Scientist: The starting design is an antibody Fv against small ribosomal subunit protein bS16 from Roseiflexus castenholzii.

Target: MVTIRLRRTGKTKKPSYRLVVADSRAPRDGRFIEIVGHYNPVRQPKELNVKADRVRYWLGVGAQPSETVVRLLKQVGVLDADGKPAPVTPIEG

Starting design: VH: QVQLQESGPGLVKPSQTLSLTCSFSGFSLSTSLISVGWIRQPSGKGLEWLAHISYNDKKHYNPSLKSRLTISKDTSKNQVSLKITSVTAADTAVYFCARGITRTSSFDSWGQGTLVTVSS VL: DIQMTQSTSSLSASVGDRVTITCRASQSISSGLNWYQQKPGKAVKLLIYWADELESGVPSRFSGSGSGTDYTLTISSLQQEDFATYFCQQHNKKPYTFGQGTKLEIK

In silico complex, binder last:
Amino acid sequence: MVTIRLRRTGKTKKPSYRLVVADSRAPRDGRFIEIVGHYNPVRQPKELNVKADRVRYWLGVGAQPSETVVRLLKQVGVLDADGKPAPVTPIEG
Amino acid sequence: QVQLQESGPGLVKPSQTLSLTCSFSGFSLSTSLISVGWIRQPSGKGLEWLAHISYNDKKHYNPSLKSRLTISKDTSKNQVSLKITSVTAADTAVYFCARGITRTSSFDSWGQGTLVTVSS
Amino acid sequence: DIQMTQSTSSLSASVGDRVTITCRASQSISSGLNWYQQKPGKAVKLLIYWADELESGVPSRFSGSGSGTDYTLTISSLQQEDFATYFCQQHNKKPYTFGQGTKLEIK
């Protein structure tokens, strides 16, 4: 199963994350298929940026976002309020 | 070993069409999430991204040059071509081709570049 | 278009020095930044992707950091082979854009 999840980066006291597409059986901070964004919750202002066309492609082929990623994707408008994909278009790079 | 090599005319007259070919080995453009792109560097200036073409034939152009650019590929020959119409002295530059990796959003392998001079 | 500025065009340093090269974006690029090394007559080499991820085969003395608009490439102990021109490149928004380069010269 292909998932979209957060991969920790940065220092222990200054956490930040990459949004990654990965196999669900891979270690959380291990192998990934593609980096599709960046999330820095502690920066002022907070950084949240998503390669929306790449995320829409992966959602369109059945990738499952984690609960935290669902919340982030709603904030940027890739998912609607019900957590359903907004217009799904396979897009490649 | 991944290798890319640019070839071009060296000298082109103003208003003509500049044609460039990137020949590569060690990978195939039929591989998913791979692209080949063109970047140029005018003498004493910075790098400018021109275009890239993906394994699935999707094409991306720098909007400032889009009307003059055509990118194409021949997957069986491991070649990517770029044409620039109506050239001027501003198109004088070293032209690089590079492999694009969607996984990391980077150009991970580059050719050595080929100089093209636009002059009467 | 997002403009990338490397405020220092040339830098002199000695082997063994710690060197920092900076890059500023005209708007936040959220770590969507790569670093490249260019030497005359040689293929351009990818060093760092996504601001701080070290490319395979690149020596660990190279590191990247930064966020938002301000990013740095650090060489912890300069080696003879590190004298080159260094470019940043953003991939947050097309068109992809590059800094003008910082030439690192032997002192």

Numbering each chain sequentially, how does it sit?

Colleague: All structures and outcomes here are computed, not measured. Light-chain Trp50 lies against target Arg18, Ile35, Gly37, His38 and Lys51. Light-chain Asp52 and Glu53 form salt bridges with target Arg18 and Arg7 respectively, and light-chain His91 hydrogen-bonds to target Lys51. Heavy-chain Arg103 rests on target Phe32 and pairs backbones with Ile35.

Scientist: Would valine in place of light-chain Ser31 bind better or worse than the start?

Colleague: Slightly better, by prediction. Both residues touch target His38, and valine may offer its ring more nonpolar surface. This becomes the parent, the best design so far, on which trials build.

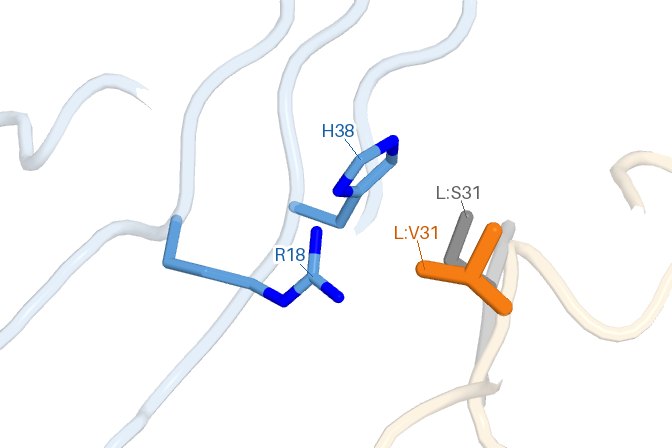
Valine in place of light-chain Ser31 near target Arg18 and His38, with the old side chain gray, the new orange and target residues blue. Each close-up shows one of several predicted models, with close polar atoms joined by dashes; only those that persist from model to model count as bonds in the text.

Scientist: Tell me if binding suffers with arginine in place of heavy-chain His60, serine in place of light-chain Val31 and tyrosine in place of light-chain Asn92.

Colleague: No, predicted binding is about the same. The arginine gains a salt bridge to target Asp53, the serine hydrogen-bonds to target His38, and the tyrosine meets target Asn49. Extra contacts bring no net benefit, so the parent stays.

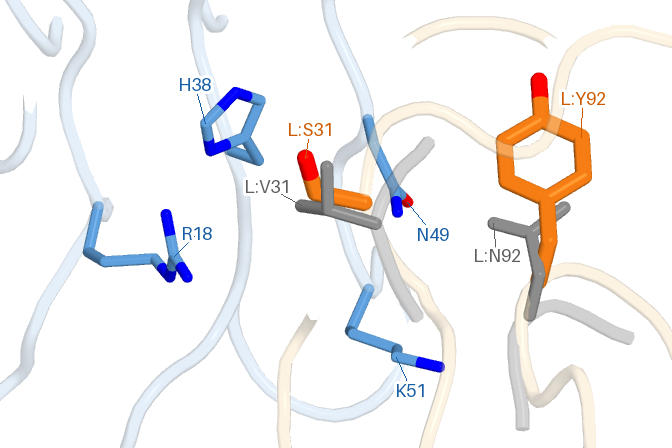
Serine and tyrosine in place of light-chain Val31 and Asn92, with target His38 and Asn49.

Scientist: With tyrosine in place of light-chain Val31, how well does it bind?

Colleague: Less well, the model suggests. Tyrosine keeps the contact with target His38 and hydrogen-bonds to Asn40, but light-chain Tyr49 leaves target Ile35. The bulky ring may shift the interface.

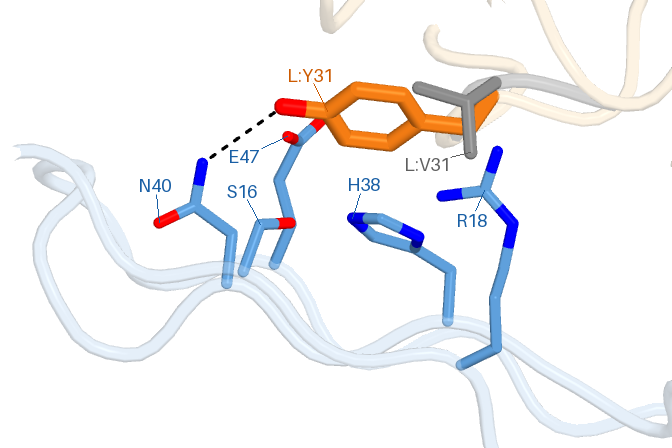
Tyrosine in place of light-chain Val31, with target His38 and Asn40.

Scientist: Where does a variant stand with tyrosine and glutamate in place of heavy-chain Thr102 and Ser105, plus arginine in place of light-chain Trp50?

Colleague: Far behind the parent, with no reliable predicted pose. Arginine may be repelled by target Arg18 and Lys51, which the tryptophan touches, but this trial cannot separate the mutations.

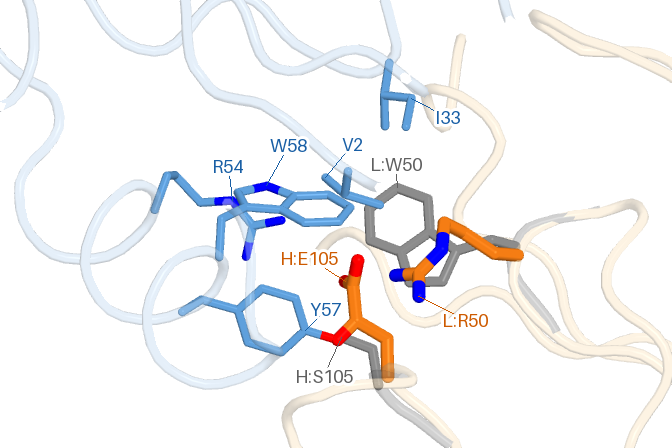
Arginine in place of light-chain Trp50 and glutamate in place of heavy-chain Ser105, with the parent overlaid on the new pose near target Arg54 and Trp58.

Scientist: Is binding better or worse with asparagine in place of heavy-chain Arg103, plus lysine and threonine in place of light-chain Ser30 and Lys94?

Colleague: Far worse in the prediction, which cannot place the binder with confidence. Losing arginine's contacts with target Phe32 and Ile33 could matter, as could crowding target Asn49 with lysine.

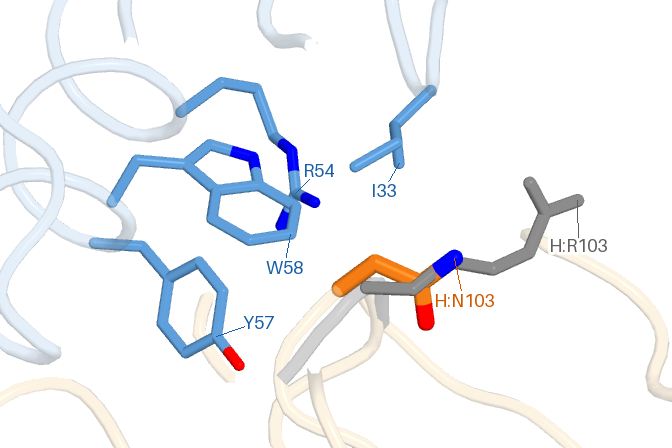
Asparagine in place of heavy-chain Arg103, with the parent overlaid on the new pose near target Ile33 and Trp58.

Scientist: Does tyrosine in place of light-chain Asn92, alone, compromise binding?

Colleague: No, modelled binding is about unchanged. Tyrosine lies against target Asn49, which asparagine only grazes, and heavy-chain contacts appear with target Glu34 and Glu92. The mutation is not kept.

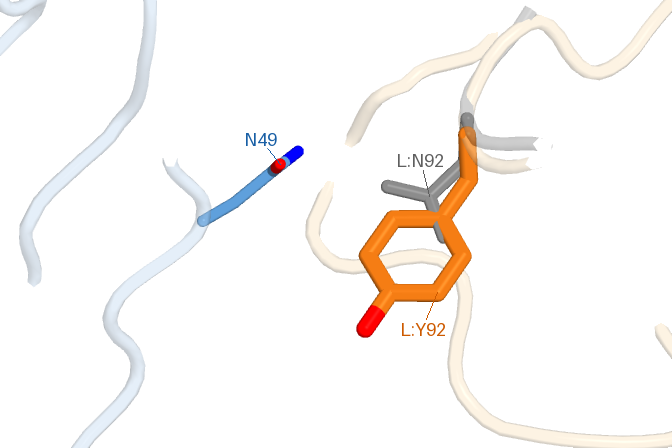
Tyrosine in place of light-chain Asn92, with target Asn49.

Scientist: How well does it bind with tyrosine, tryptophan and asparagine in place of light-chain Trp50, His91 and Lys94?

Colleague: Probably far less well, and the computed pose is uncertain. The parent's Trp50 and His91 both engage target Lys51, so changing them together may dismantle that site.

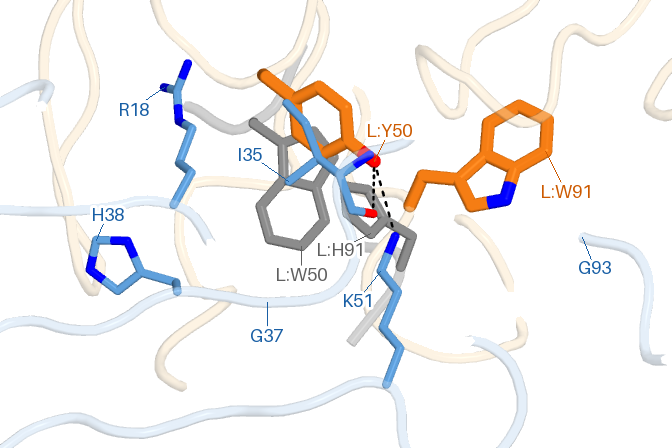
Tyrosine and tryptophan in place of light-chain Trp50 and His91, with target Arg18, Ile35 and Lys51.

Scientist: Where does tryptophan in place of heavy-chain Leu33 leave the design?

Colleague: Behind the parent in predicted binding. Leucine only brushes the target, whereas tryptophan presses against its helical Arg54, Tyr57 and Trp58. However, light-chain Trp50 loses its packing against target Arg18, so the new patch may come at the old one's expense.

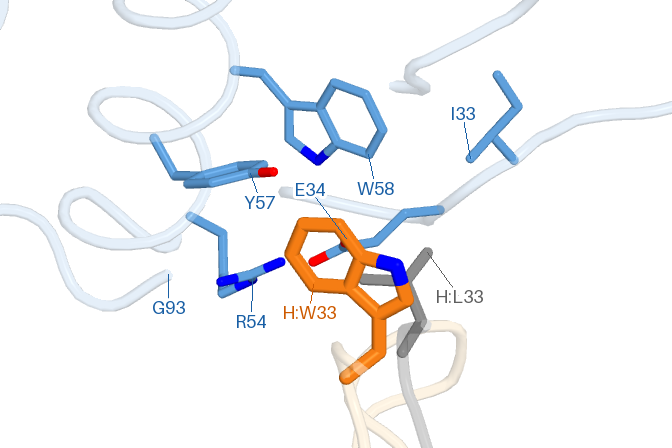
Tryptophan in place of heavy-chain Leu33, with target Arg54, Tyr57 and Trp58.

Scientist: Would threonine in place of heavy-chain His60, with glutamine and glutamate in place of light-chain Glu53 and His91, bind better or worse?

Colleague: Far worse, by prediction, without a dependable pose. Neutral glutamine cannot reproduce the salt bridges to target Arg7 and Arg18, and the histidine that bonds to target Lys51 is gone. Either might contribute.

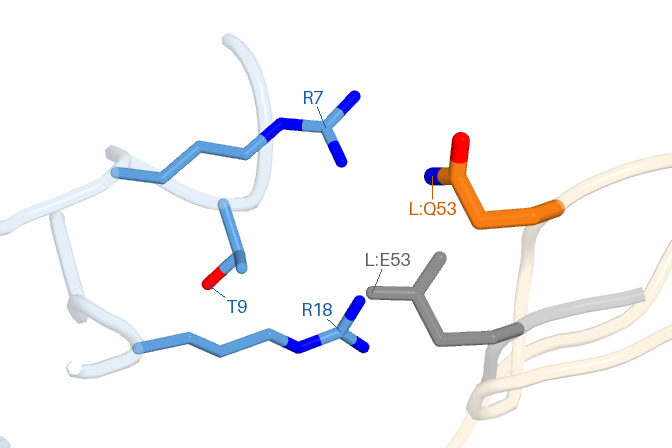
Glutamine in place of light-chain Glu53, with target Arg7 and Arg18.

Scientist: Tell me if methionine in place of light-chain Tyr49 compromises binding.

Colleague: Yes, severely, according to the model, which finds no convincing arrangement. This framework tyrosine rests on target Ile35. Its ring may also brace neighbouring light-chain Trp50 in a way flexible methionine cannot.

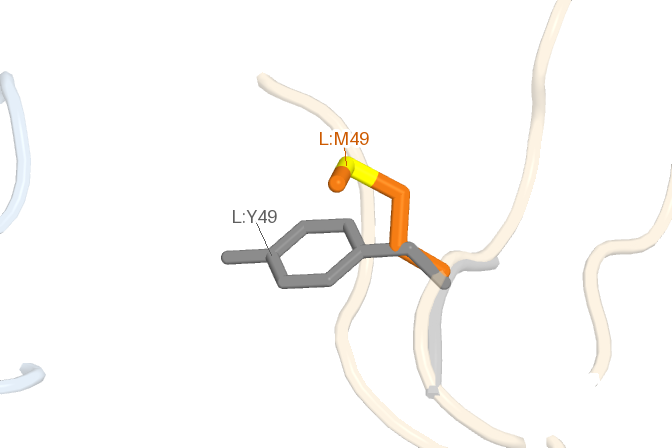
Methionine in place of light-chain Tyr49, with the parent overlaid on the new pose.

Scientist: How is binding with asparagine in place of light-chain Val31?

Colleague: Expected to be about as good as before. Asparagine still touches target His38 and adds a hydrogen bond to it, suggesting modest size matters more here than polarity. Valine stays.

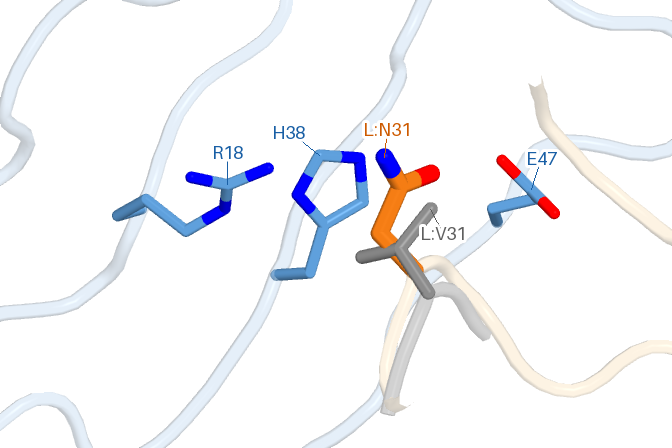
Asparagine in place of light-chain Val31, with target Arg18, His38 and Glu47.

Scientist: Where does it stand with glutamine in place of heavy-chain His60, plus histidine and glutamate in place of light-chain Ser30 and Trp50?

Colleague: Far behind, with no trustworthy modelled pose. Glutamate's charge should suit target Arg18 and Lys51, but it lacks tryptophan's broad face for Ile35 and Gly37. That is a plausible cause, though the other mutations may share the blame.

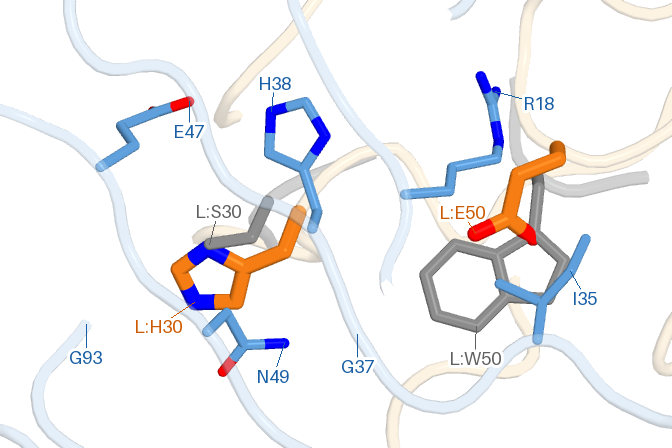
Histidine and glutamate in place of light-chain Ser30 and Trp50, with target Arg18, Ile35 and Asn49.

Scientist: Is it better or worse with threonine in place of heavy-chain Ile101, plus serine and tyrosine in place of light-chain Gly32 and Lys94?

Colleague: Better, the model predicts, and all three enter the parent. None of the old residues makes steady target contact. Now the serine hydrogen-bonds to target Asn49, the tyrosine skims target Glu92, and the threonine has no lasting partner, though adjacent heavy-chain Thr102 gains a hydrogen bond to target Glu34. No single mutation can take the credit.

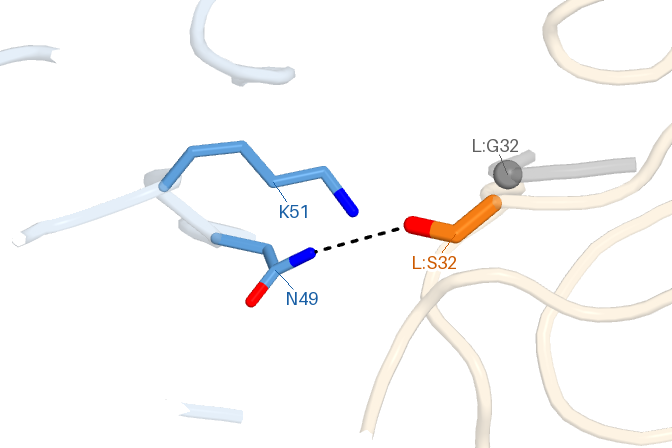
Serine in place of light-chain Gly32, with target Asn49 and Lys51.

Scientist: Does alanine in place of heavy-chain Thr102 weaken binding?

Colleague: No, computed binding holds about level. Alanine gives up the hydrogen bond to target Glu34 and most contact with Glu34 and Arg54. Those may be dispensable, or offset by new heavy-chain bonds to target Gly93. Threonine stays.

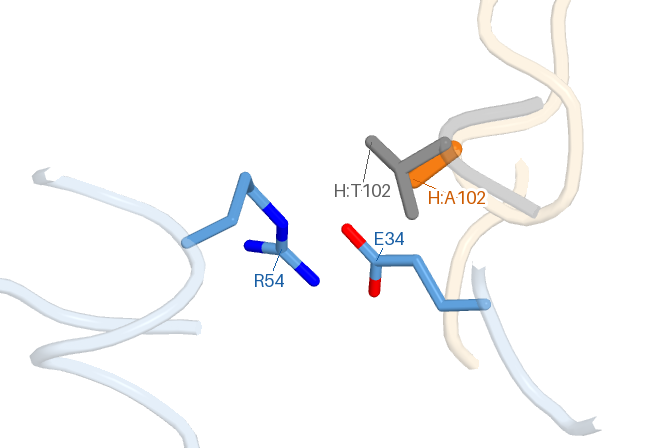
Alanine in place of heavy-chain Thr102, with target Glu34 and Arg54.

Scientist: With just tryptophan in place of light-chain His91, how well does it bind?

Colleague: Less well, by prediction. Hydrogen bonds to target Lys51 give way to simple packing, and light-chain Asn92 loses its bond to target Asn49. The lysine seems to prefer a compact polar partner.

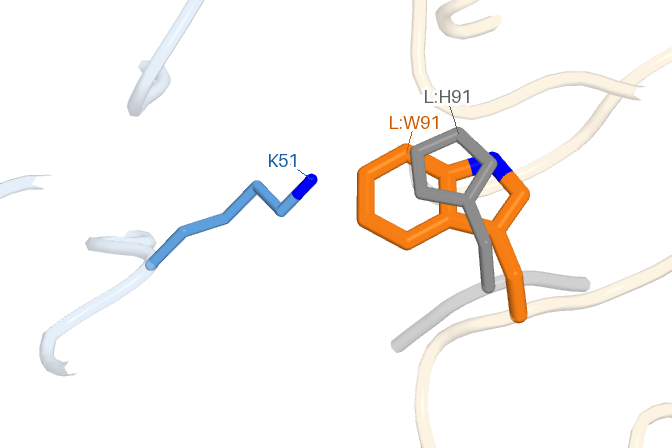
Tryptophan in place of light-chain His91, with target Lys51.

Scientist: Where does tyrosine in place of light-chain Asn92 stand against the current parent?

Colleague: Slightly ahead in predicted binding, so it is carried forward. Tyrosine trades a hydrogen bond to target Asn49 for packing, while light-chain Ser30 gains a backbone hydrogen bond to that residue. The mutation is neutral in the earlier parent, so its value apparently depends on its surroundings, perhaps including light-chain Ser32.

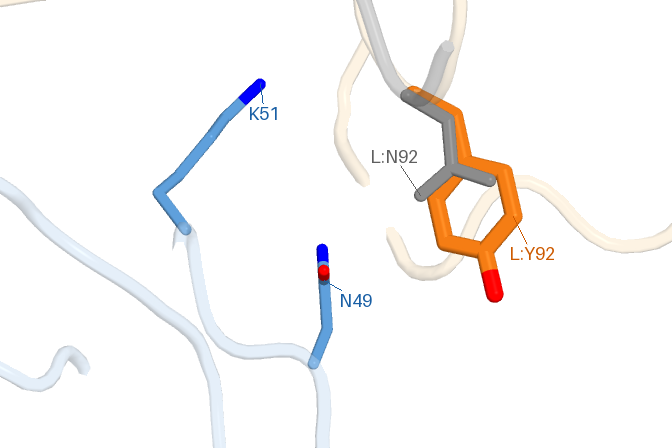
Tyrosine in place of light-chain Asn92, with target Asn49 and Lys51.

Scientist: Would phenylalanine in place of heavy-chain Gly100, with glycine and aspartate in place of light-chain Val31 and Glu53, bind better or worse?

Colleague: Worse, the model says. Aspartate keeps both salt bridges, but glycine loses target His38 and phenylalanine finds no steady target contact. Light-chain Ser30 also loses its bonds to target Glu47 and Asn49, suggesting a loosened loop.

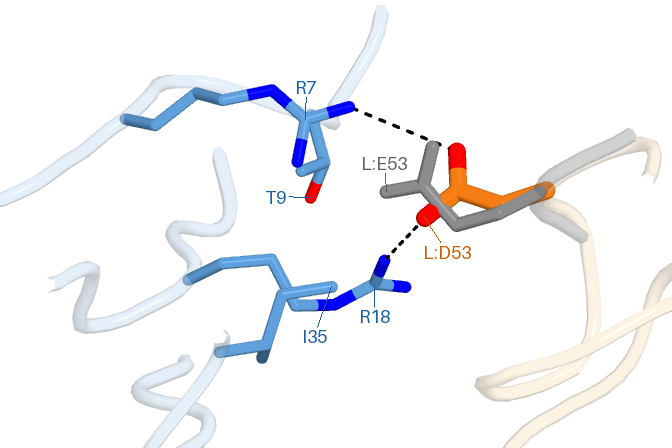
Aspartate in place of light-chain Glu53, with target Arg7 and Arg18.

Scientist: Tell me if binding suffers with lysine and arginine in place of heavy-chain Ser54 and His60, plus serine in place of light-chain Val31.

Colleague: No, it is predicted to be about the same, and the parent stays. Arginine forms salt bridges with target Asp53 and Glu92, and serine still touches target His38. However, lysine sits near the like-charged target Arg54, and light-chain Ser30 loses its bonds to target Glu47 and Asn49. Gains and losses may cancel.

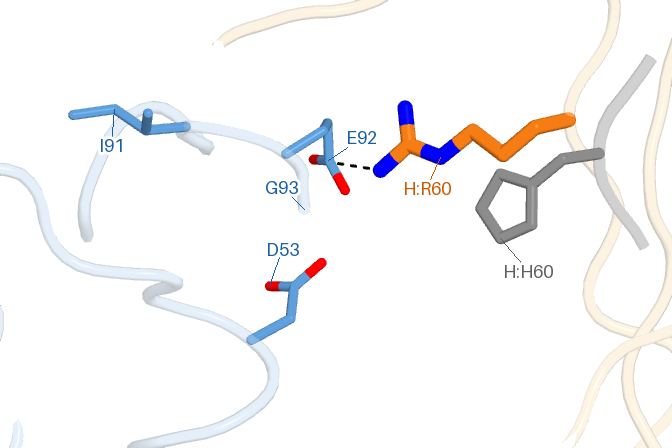
Arginine in place of heavy-chain His60, with target Asp53 and Glu92.

Scientist: How well does it bind with glycine in place of heavy-chain Leu33, plus aspartate and lysine in place of light-chain Glu53 and Tyr94?

Colleague: Less well, in the model. Glycine and lysine shed only faint contacts, and aspartate retains the bridges to target Arg7 and Arg18. Light-chain Ser30 again loses its bonds, but the previous trial tolerates that, so the contacts leave this result unexplained.

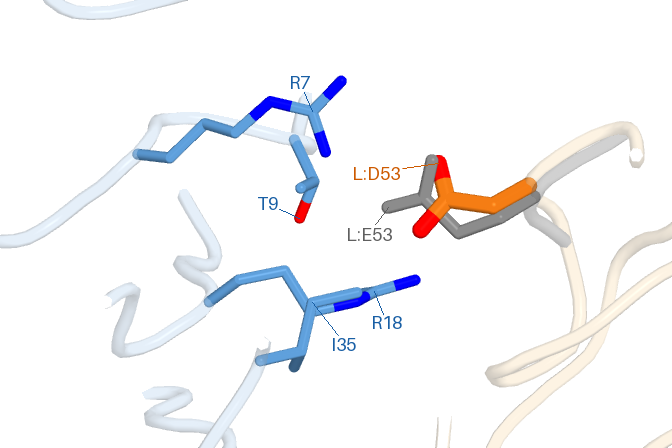
Aspartate in place of light-chain Glu53, with target Arg7, Thr9 and Arg18.

Scientist: Which design is best overall?

Colleague: The current parent: VH: QVQLQESGPGLVKPSQTLSLTCSFSGFSLSTSLISVGWIRQPSGKGLEWLAHISYNDKKHYNPSLKSRLTISKDTSKNQVSLKITSVTAADTAVYFCARGTTRTSSFDSWGQGTLVTVSS VL: DIQMTQSTSSLSASVGDRVTITCRASQSISVSLNWYQQKPGKAVKLLIYWADELESGVPSRFSGSGSGTDYTLTISSLQQEDFATYFCQQHYKYPYTFGQGTKLEIK

It carries heavy-chain Thr101 and light-chain Val31, Ser32, Tyr92 and Tyr94. It is predicted to bind far better than the start, and its interface is modelled with confidence.

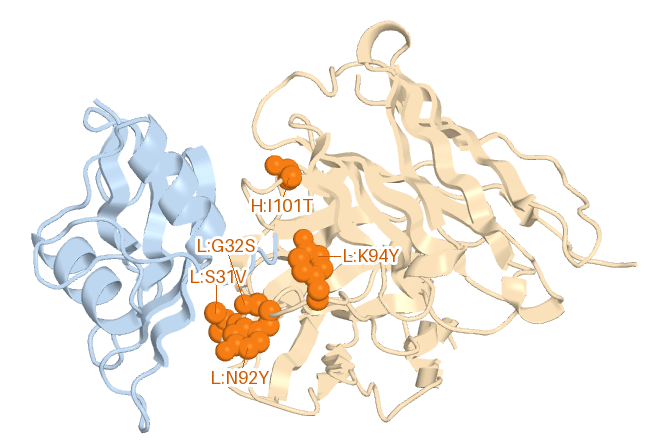
The final complex, with the target pale blue, the binder pale orange and side chains that differ from the start as orange spheres.

Scientist: What does this target want from a binder?

Colleague: The predictions favor aromatic light-chain Tyr49 and Trp50 over target Ile35, and a hydrogen-bonding histidine at light-chain 91 for target Lys51. They also favor acidic light-chain residues 52 and 53 facing target Arg18 and Arg7, and heavy-chain Arg103 along target Phe32. Of these, only light-chain Tyr49 and His91 are tested singly, and Asp52 is never varied.

Around target His38 and Asn49, they favor a modest side chain at light-chain 31, small polar serines at 30 and 32 and, in that setting, tyrosine at 92. They disfavor tyrosine at light-chain 31, methionine at light-chain 49, and tryptophan at light-chain 91 or heavy-chain 33. Added bulk is not expected to help when it disturbs the light chain's existing contacts.